# Binding along a strand of a CARDB domain

Let's begin with a valine. It sits on a β-strand of our target, a CARDB domain-containing protein from Halodesulfurarchaeum, and offers a binder two things: a backbone to hydrogen-bond with and a hydrophobic side chain to cover.

Here is the target: MERRTVLRATGTVLLGLTAGCLGDDEPEFMLRVVNQNFGAGPDGNLTVWVTVSNPGNERQSGTVYVKADLNDDSMVRVRDVTLDAHETTEIQITYDQVYDDVTSFTLDASVEESE

And here is our starting minibinder, 93 residues long: QHQTLLMKFELKKNYSAEIYKDSSGFIILKLGPGENASLEEYKLRGGKLEIDNVKDEKELEKLLERIKDEFSEEERELLKEAFKKYLEEKKKQ

Predicted complex (target, then binder):
């Protein structure tokens, strides 16, 4: 029915309006922390492993915030990541603290868009 | 691998700062009690505070704003003072 596709009508414009490409030009930030663990590293020090994944179809960059309270001290470690589509990476952070001497530890890792 | 101490300063309000480099090359700023801090002052502050991935003063300010609930306004000001002193001292060498 091409001949008149016309129509589409030339008002076709309309077709684009609802086609799911509704001007959604801003890609959604997709990076996420998919795992976080802690324990003794090879040297016996408290070590954190954070796994970050990009389940999206576009390369994205984010900033990972590893927030911890260690023996009542507040600690923040920050890492930039850039992940291709469907890439997953692991971030390792070692603290200057022997693991067996830890009396309290809380961990909260998150990732936010950087640009 | 461990943190290597690069510099140590006394700061305002009876704090001190230690600047470390970790095995990945990131700079870590730790606040602690200054030489003249009372035991009471030290206990109320909870000891040392660490923050890393500090590239320049603008990045530090952005970082501190994004995590402002983790540190008091005073601690954030002291972290900025520590980093400024680090940059000044580094340029002398």

Nothing here is measured in a lab: the structures are computed, and so is the effect of every mutation.

Our valine is target V76. Binder E50, on strand 4, pairs with its backbone, while binder I67, E70 and F71 gather around its side chain. Nearby, the binder's helix 2 lies against target Y65, and the target's R77 and R79 meet binder E50 and F26. We make each mutant from the running best and compare it with that design.

## Around the target's arginines

We start with N53->F, in a binder loop, and predicted affinity decreases sharply. The asparagine only grazes target D80, yet with phenylalanine the binder cannot be placed reliably. So faint a contact doesn't explain so large a loss.

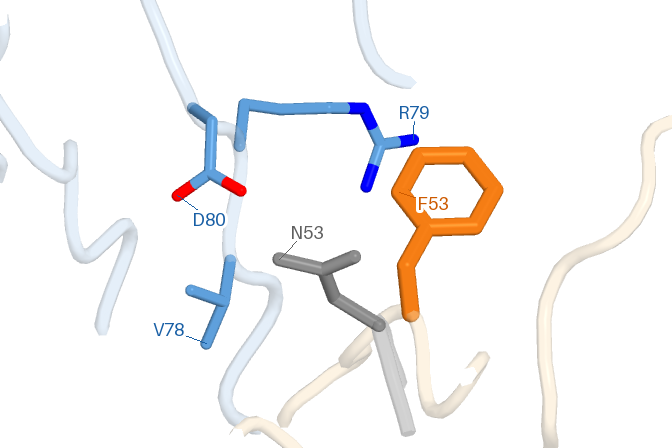
N53->F overlaid on the earlier pose near target V78, R79 and D80, with the old side chain gray, the new one orange and target residues blue. Only one of the repeated predictions is pictured each time, with dashes for its possible hydrogen bonds; some don't hold up in repeat predictions, and the text doesn't count them.

Next is I28->D, on strand 3, which is predicted to weaken binding greatly. The isoleucine lightly touches target R77, so you might expect an aspartate to form a salt bridge. Instead, no dependable complex emerges. Aspartate is a poor strand former, and it may unsettle the binder's own sheet.

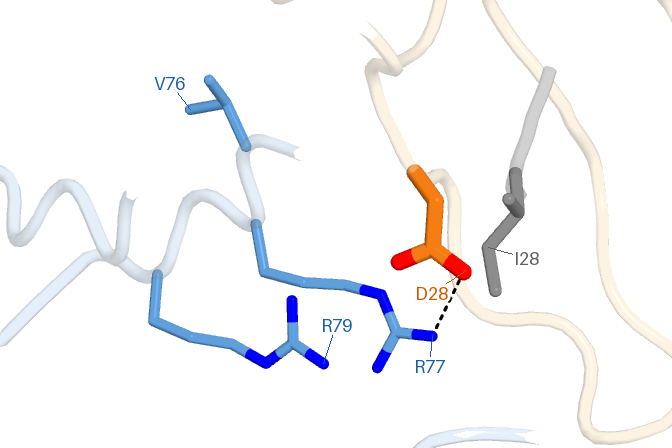
I28->D beside target V76, R77 and R79.

Now combine E50->D on strand 4 with I51->P and N53->F in the following loop. This mutant is a far poorer predicted binder, with no clear placement. E50 had paired with target V76 and formed a salt bridge to target R77, while I51 had no lasting contact. A shorter acid and a proline could disturb that pairing, but N53->F is damaging enough alone. The start remains the running best.

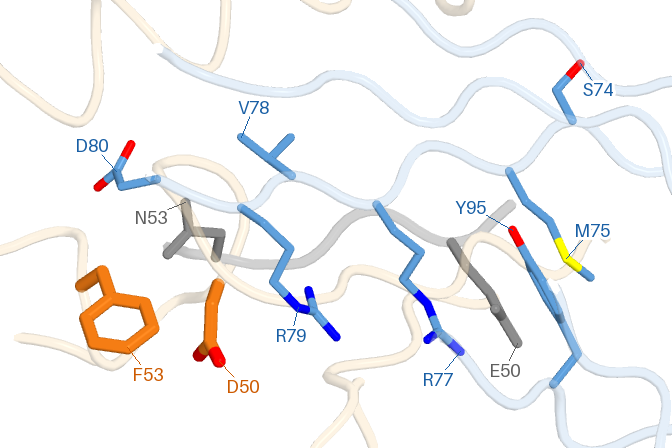
E50->D and N53->F overlaid on the earlier pose, with target residues including R77, V78, R79 and D80.

## Where the strands meet

Take R45->L, in the loop before strand 4, together with G47->I and K48->Y on the strand. Predicted affinity increases greatly. Position 45 makes no consistent contact either way, and I47 brushes target S74, where glycine had no steady contact. K48 had only skimmed S74, whereas Y48 lies against target D73 and M75 and makes backbone hydrogen bonds with target S74 and V76.

Elsewhere, binder S23 gains hydrogen bonds to target D96, although binder D22 comes close to that like charge. Longer strand pairing is a plausible source of the gain, but this mutant cannot divide the credit. All three mutations go into the running best.

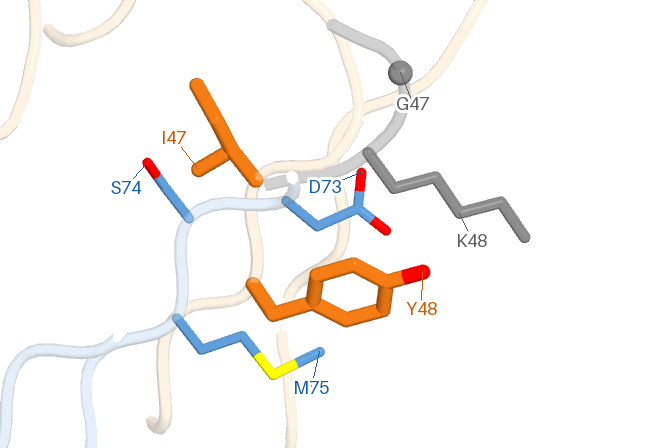
K48->Y and G47->I near target D73, S74 and M75, with the old binder overlaid on the new pose.

What about I47->G alone? It is predicted to weaken binding substantially, so isoleucine stays. Either residue only brushes target S74, but look at the neighbors: binder G46 loses its backbone hydrogen bond with S74, and Y48 comes away from target D73. Isoleucine favors an extended backbone, so it probably holds this stretch in shape where glycine leaves it flexible.

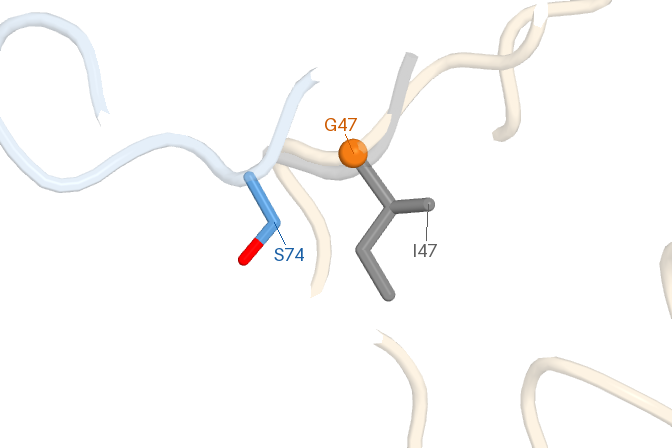
I47->G next to target S74.

Our next mutant carries I28->N on strand 3, Y48->F on strand 4 and E70->R on helix 2. Predicted affinity decreases steeply, and the binder's position becomes uncertain. In the running best, I28 rests on target R77, Y48 on target D73 and M75, and E70 on target K67. An arginine facing that lysine could be repelled, but we can't separate this from a more polar position 28 or the missing tyrosine hydroxyl.

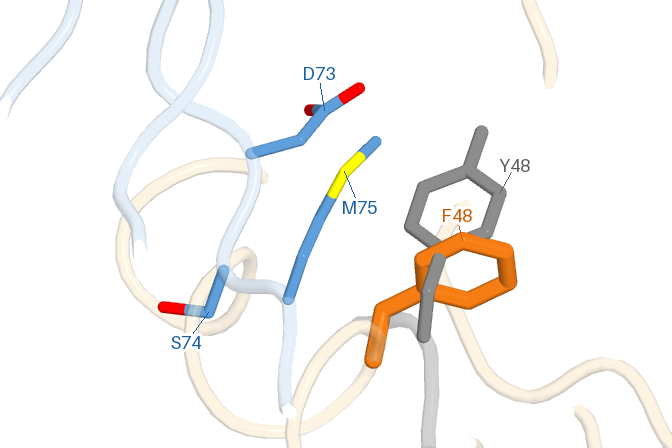
Y48->F overlaid on the earlier pose, beside target D73, S74 and M75.

## The valine and its flanks

On helix 2, I67->M leaves predicted affinity about the same. Isoleucine contacts target Y65 and V76; methionine keeps both and also reaches target K67. Binder K62 picks up target E115, while binder R66 loses its hydrogen bond to the backbone of target E113. These changes may roughly cancel, and the running best keeps isoleucine.

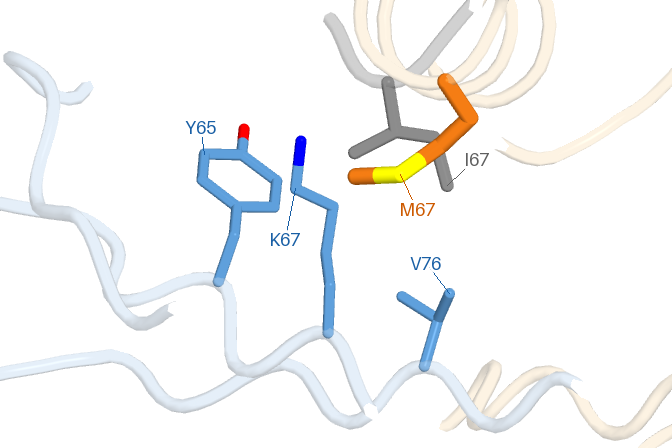
I67->M among target Y65, K67 and V76.

Here is N53->F again, now on the design with the longer strand pairing. It gives a much poorer predicted binder. This time we can see the contacts: in place of a light touch on target D80, the ring sits against target V78 and R79, and binder E50 gains a hydrogen bond to the V78 backbone. Those additions don't explain the loss, and they warn us that more contact need not make a better design.

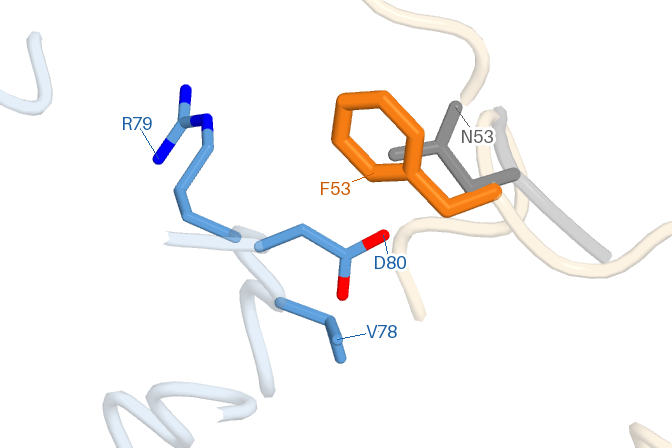
N53->F with target V78, R79 and D80.

With L49->K, on strand 4, predicted affinity decreases heavily. Leucine covers target V76, and the lysine mutant has no trustworthy placement. The likely trouble is that a charged group must shed water to sit against a valine, which offers it nothing in return.

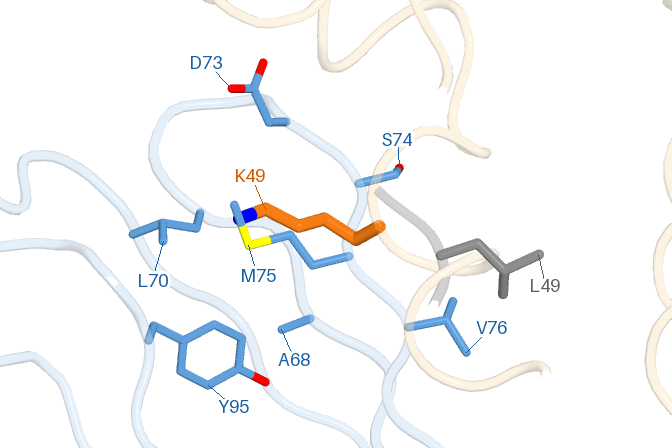
L49->K overlaid on the earlier pose, near target residues including S74, M75 and V76.

Now consider S24->T in a loop, F26->D on strand 3 and R66->V on helix 2. Together they are predicted to weaken binding greatly. T24 makes fuller contact with target T94 than serine did, and D26 trades the ring's packing against target R79 for salt bridges to target R77 and R79.

V66, however, keeps only target Y65, giving up the arginine's salt bridges to target E112 and E115 and its hydrogen bond to the backbone of target E113. Binder Q3 also loses its packing against target D96. The new salt bridges apparently don't repay these losses, though we can't blame any single mutation.

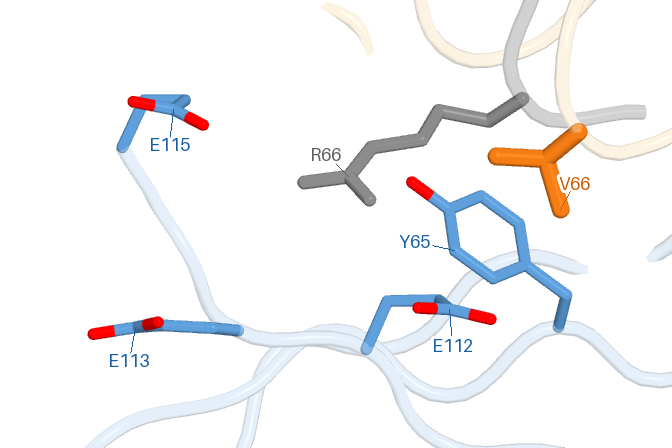
R66->V facing target Y65, E112, E113 and E115.

Put G46->L in the loop before strand 4, E50->Y on the strand and I67->W on the helix, and we get a far poorer predicted binder. G46 and E50 had paired with the backbones of target S74 and V76, E50 also formed a salt bridge to target R79, and I67 lay against target Y65 and V76. The mutant finds no convincing fit, perhaps because three larger side chains crowd the interface.

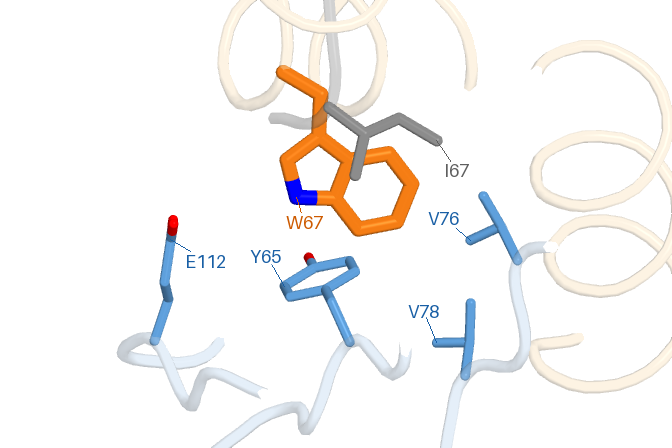
I67->W overlaid on the earlier pose, with target Y65, V76, V78 and E112.

Then come D22->Q on strand 2, L49->Y on strand 4 and R66->K on helix 2. Predicted affinity decreases by a wide margin, leaving no reliable complex to inspect. Glutamine removes the charge that paired with target R77, tyrosine is bulkier than the leucine on target V76, and lysine may span target E112 and E115 less well than arginine. Any of these could contribute.

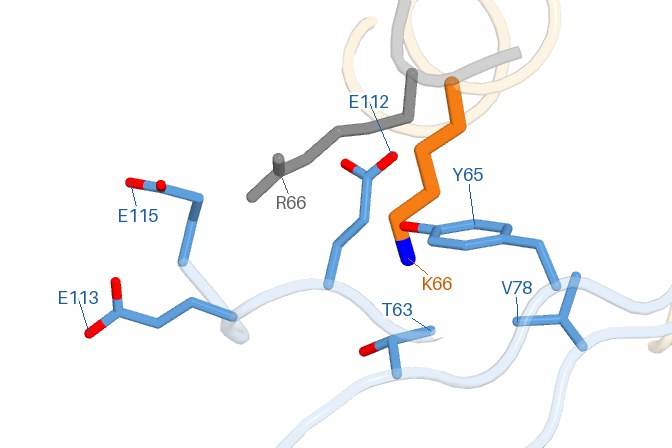
R66->K overlaid on the earlier pose, near target residues including Y65, E112 and E115.

Staying on helix 2, L63->F is predicted to weaken binding severely. Leucine sits against target Y65, and with phenylalanine the binding arrangement is unresolved. Both side chains are hydrophobic, which suggests that size or shape is the problem.

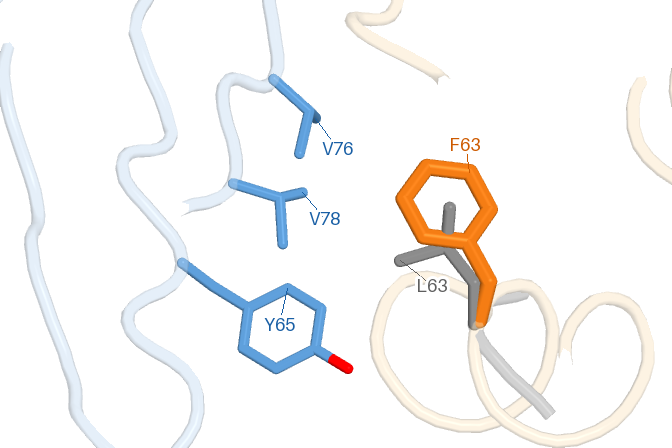
L63->F beside target Y65, V76 and V78.

One turn along the helix, we try I67->L, and predicted affinity increases. Isoleucine touched target Y65 and V76; leucine keeps just V76, while binder G46 gains a backbone hydrogen bond to target D73. The local contacts don't explain the gain. Leucine suits a helix better than isoleucine, but so does methionine, which made little difference, so leucine's particular shape may matter. L67 joins the running best.

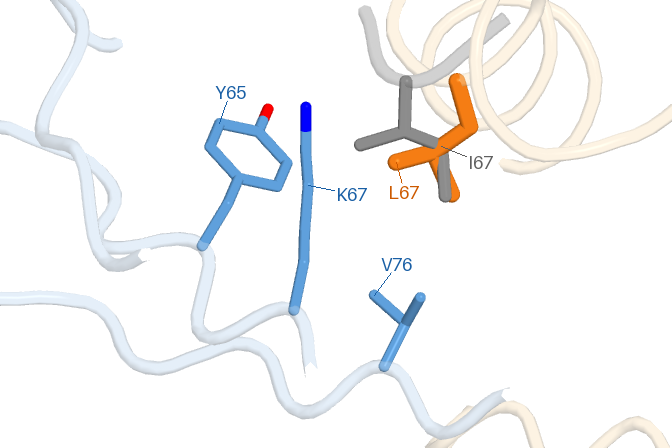
I67->L among target Y65, K67 and V76.

## The rim of the interface

Back on strand 3, F26->M makes a poorer predicted binder. Phenylalanine lies against target R79, whereas methionine hardly reaches it, although binder E50 gains a hydrogen bond to the backbone of target V78. A flat aromatic ring is probably the better partner for arginine's flat, charged end, and F26 stays.

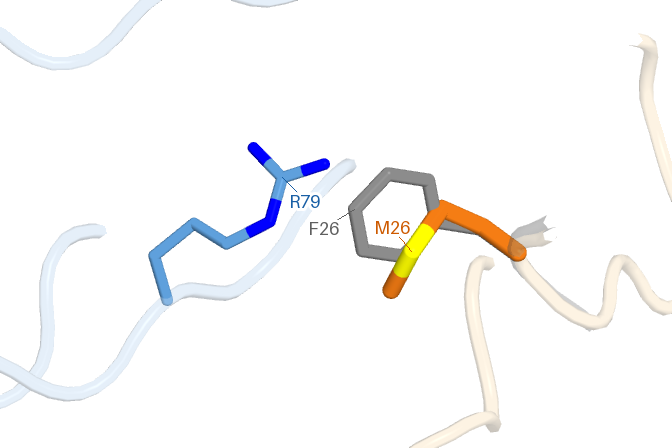
F26->M next to target R79.

The next mutant joins E50->I on strand 4 with Q3->E and N53->F in loops. It is predicted to weaken binding drastically, and its position on the target is unclear. Q3 had rested against target D96, where a glutamate could be repelled. Isoleucine cannot keep E50's salt bridge to target R79. And N53, which skims target V78 and D80, takes a mutation that has already fared badly alone, so the cost of the other two is unknown.

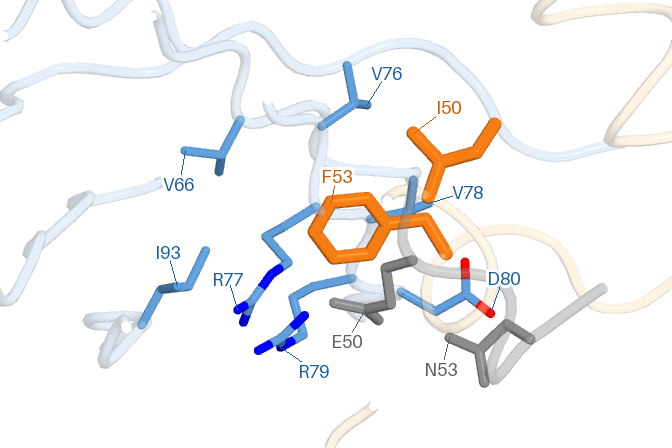
E50->I and N53->F overlaid on the earlier pose, with target residues including V76, R77, R79 and D80.

Now L45->R restores the starting residue in the loop before strand 4. This is predicted to strengthen binding, and we keep it. Leucine only grazed target D72, while arginine lightly touches target D72, D73 and S74. No salt bridge appears, but a positive, water-friendly side chain plausibly suits this acidic corner.

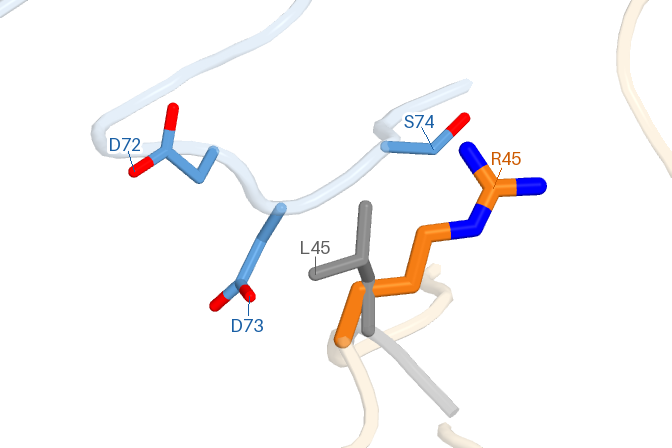
L45->R near target D72, D73 and S74.

## The whole interface

That mutant is the best of the series: QHQTLLMKFELKKNYSAEIYKDSSGFIILKLGPGENASLEEYKLRGIYLEIDNVKDEKELEKLLERLKDEFSEEERELLKEAFKKYLEEKKKQ

It differs from the start by G47->I, K48->Y and I67->L. It is a far better predicted binder, and its interface is modelled with confidence.

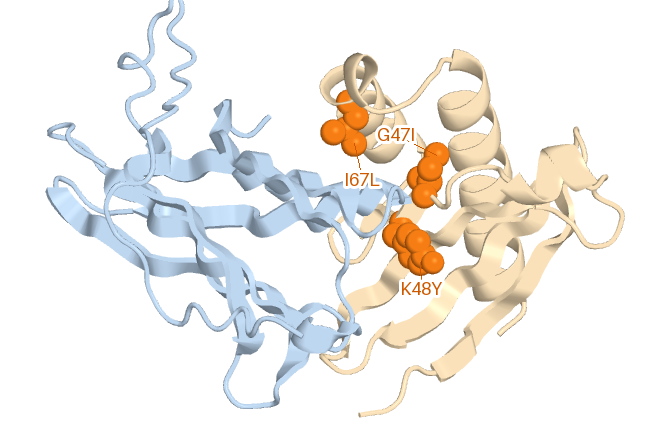
The final complex, with the target pale blue, the binder pale orange and the side chains that differ from the start as orange spheres.

So what does this target want? The predictions favor a binder that pairs its backbone with target S74 and V76 through positions 46, 48 and 50. They favor strand-forming isoleucine at 47, even though it scarcely touches the target. The best design also has tyrosine at 48, over target D73 and M75, and glutamate at 50, by the target's arginines, though neither is tested alone.

Around target V76 and Y65, the predictions favor medium-sized aliphatic side chains, with leucines at binder positions 49, 63 and 67. Farther out, they favor hydrophobic I28 against target R77, aromatic F26 against target R79, and arginine at 45 near the target's aspartates. Binder D22, R66 and E70 supply salt bridges, although we only see them changed alongside other mutations.

The predictions argue against glycine at binder position 47, aspartate at 28, lysine at 49, and phenylalanine at 53 or 63, even where the new side chain seems to offer an extra contact.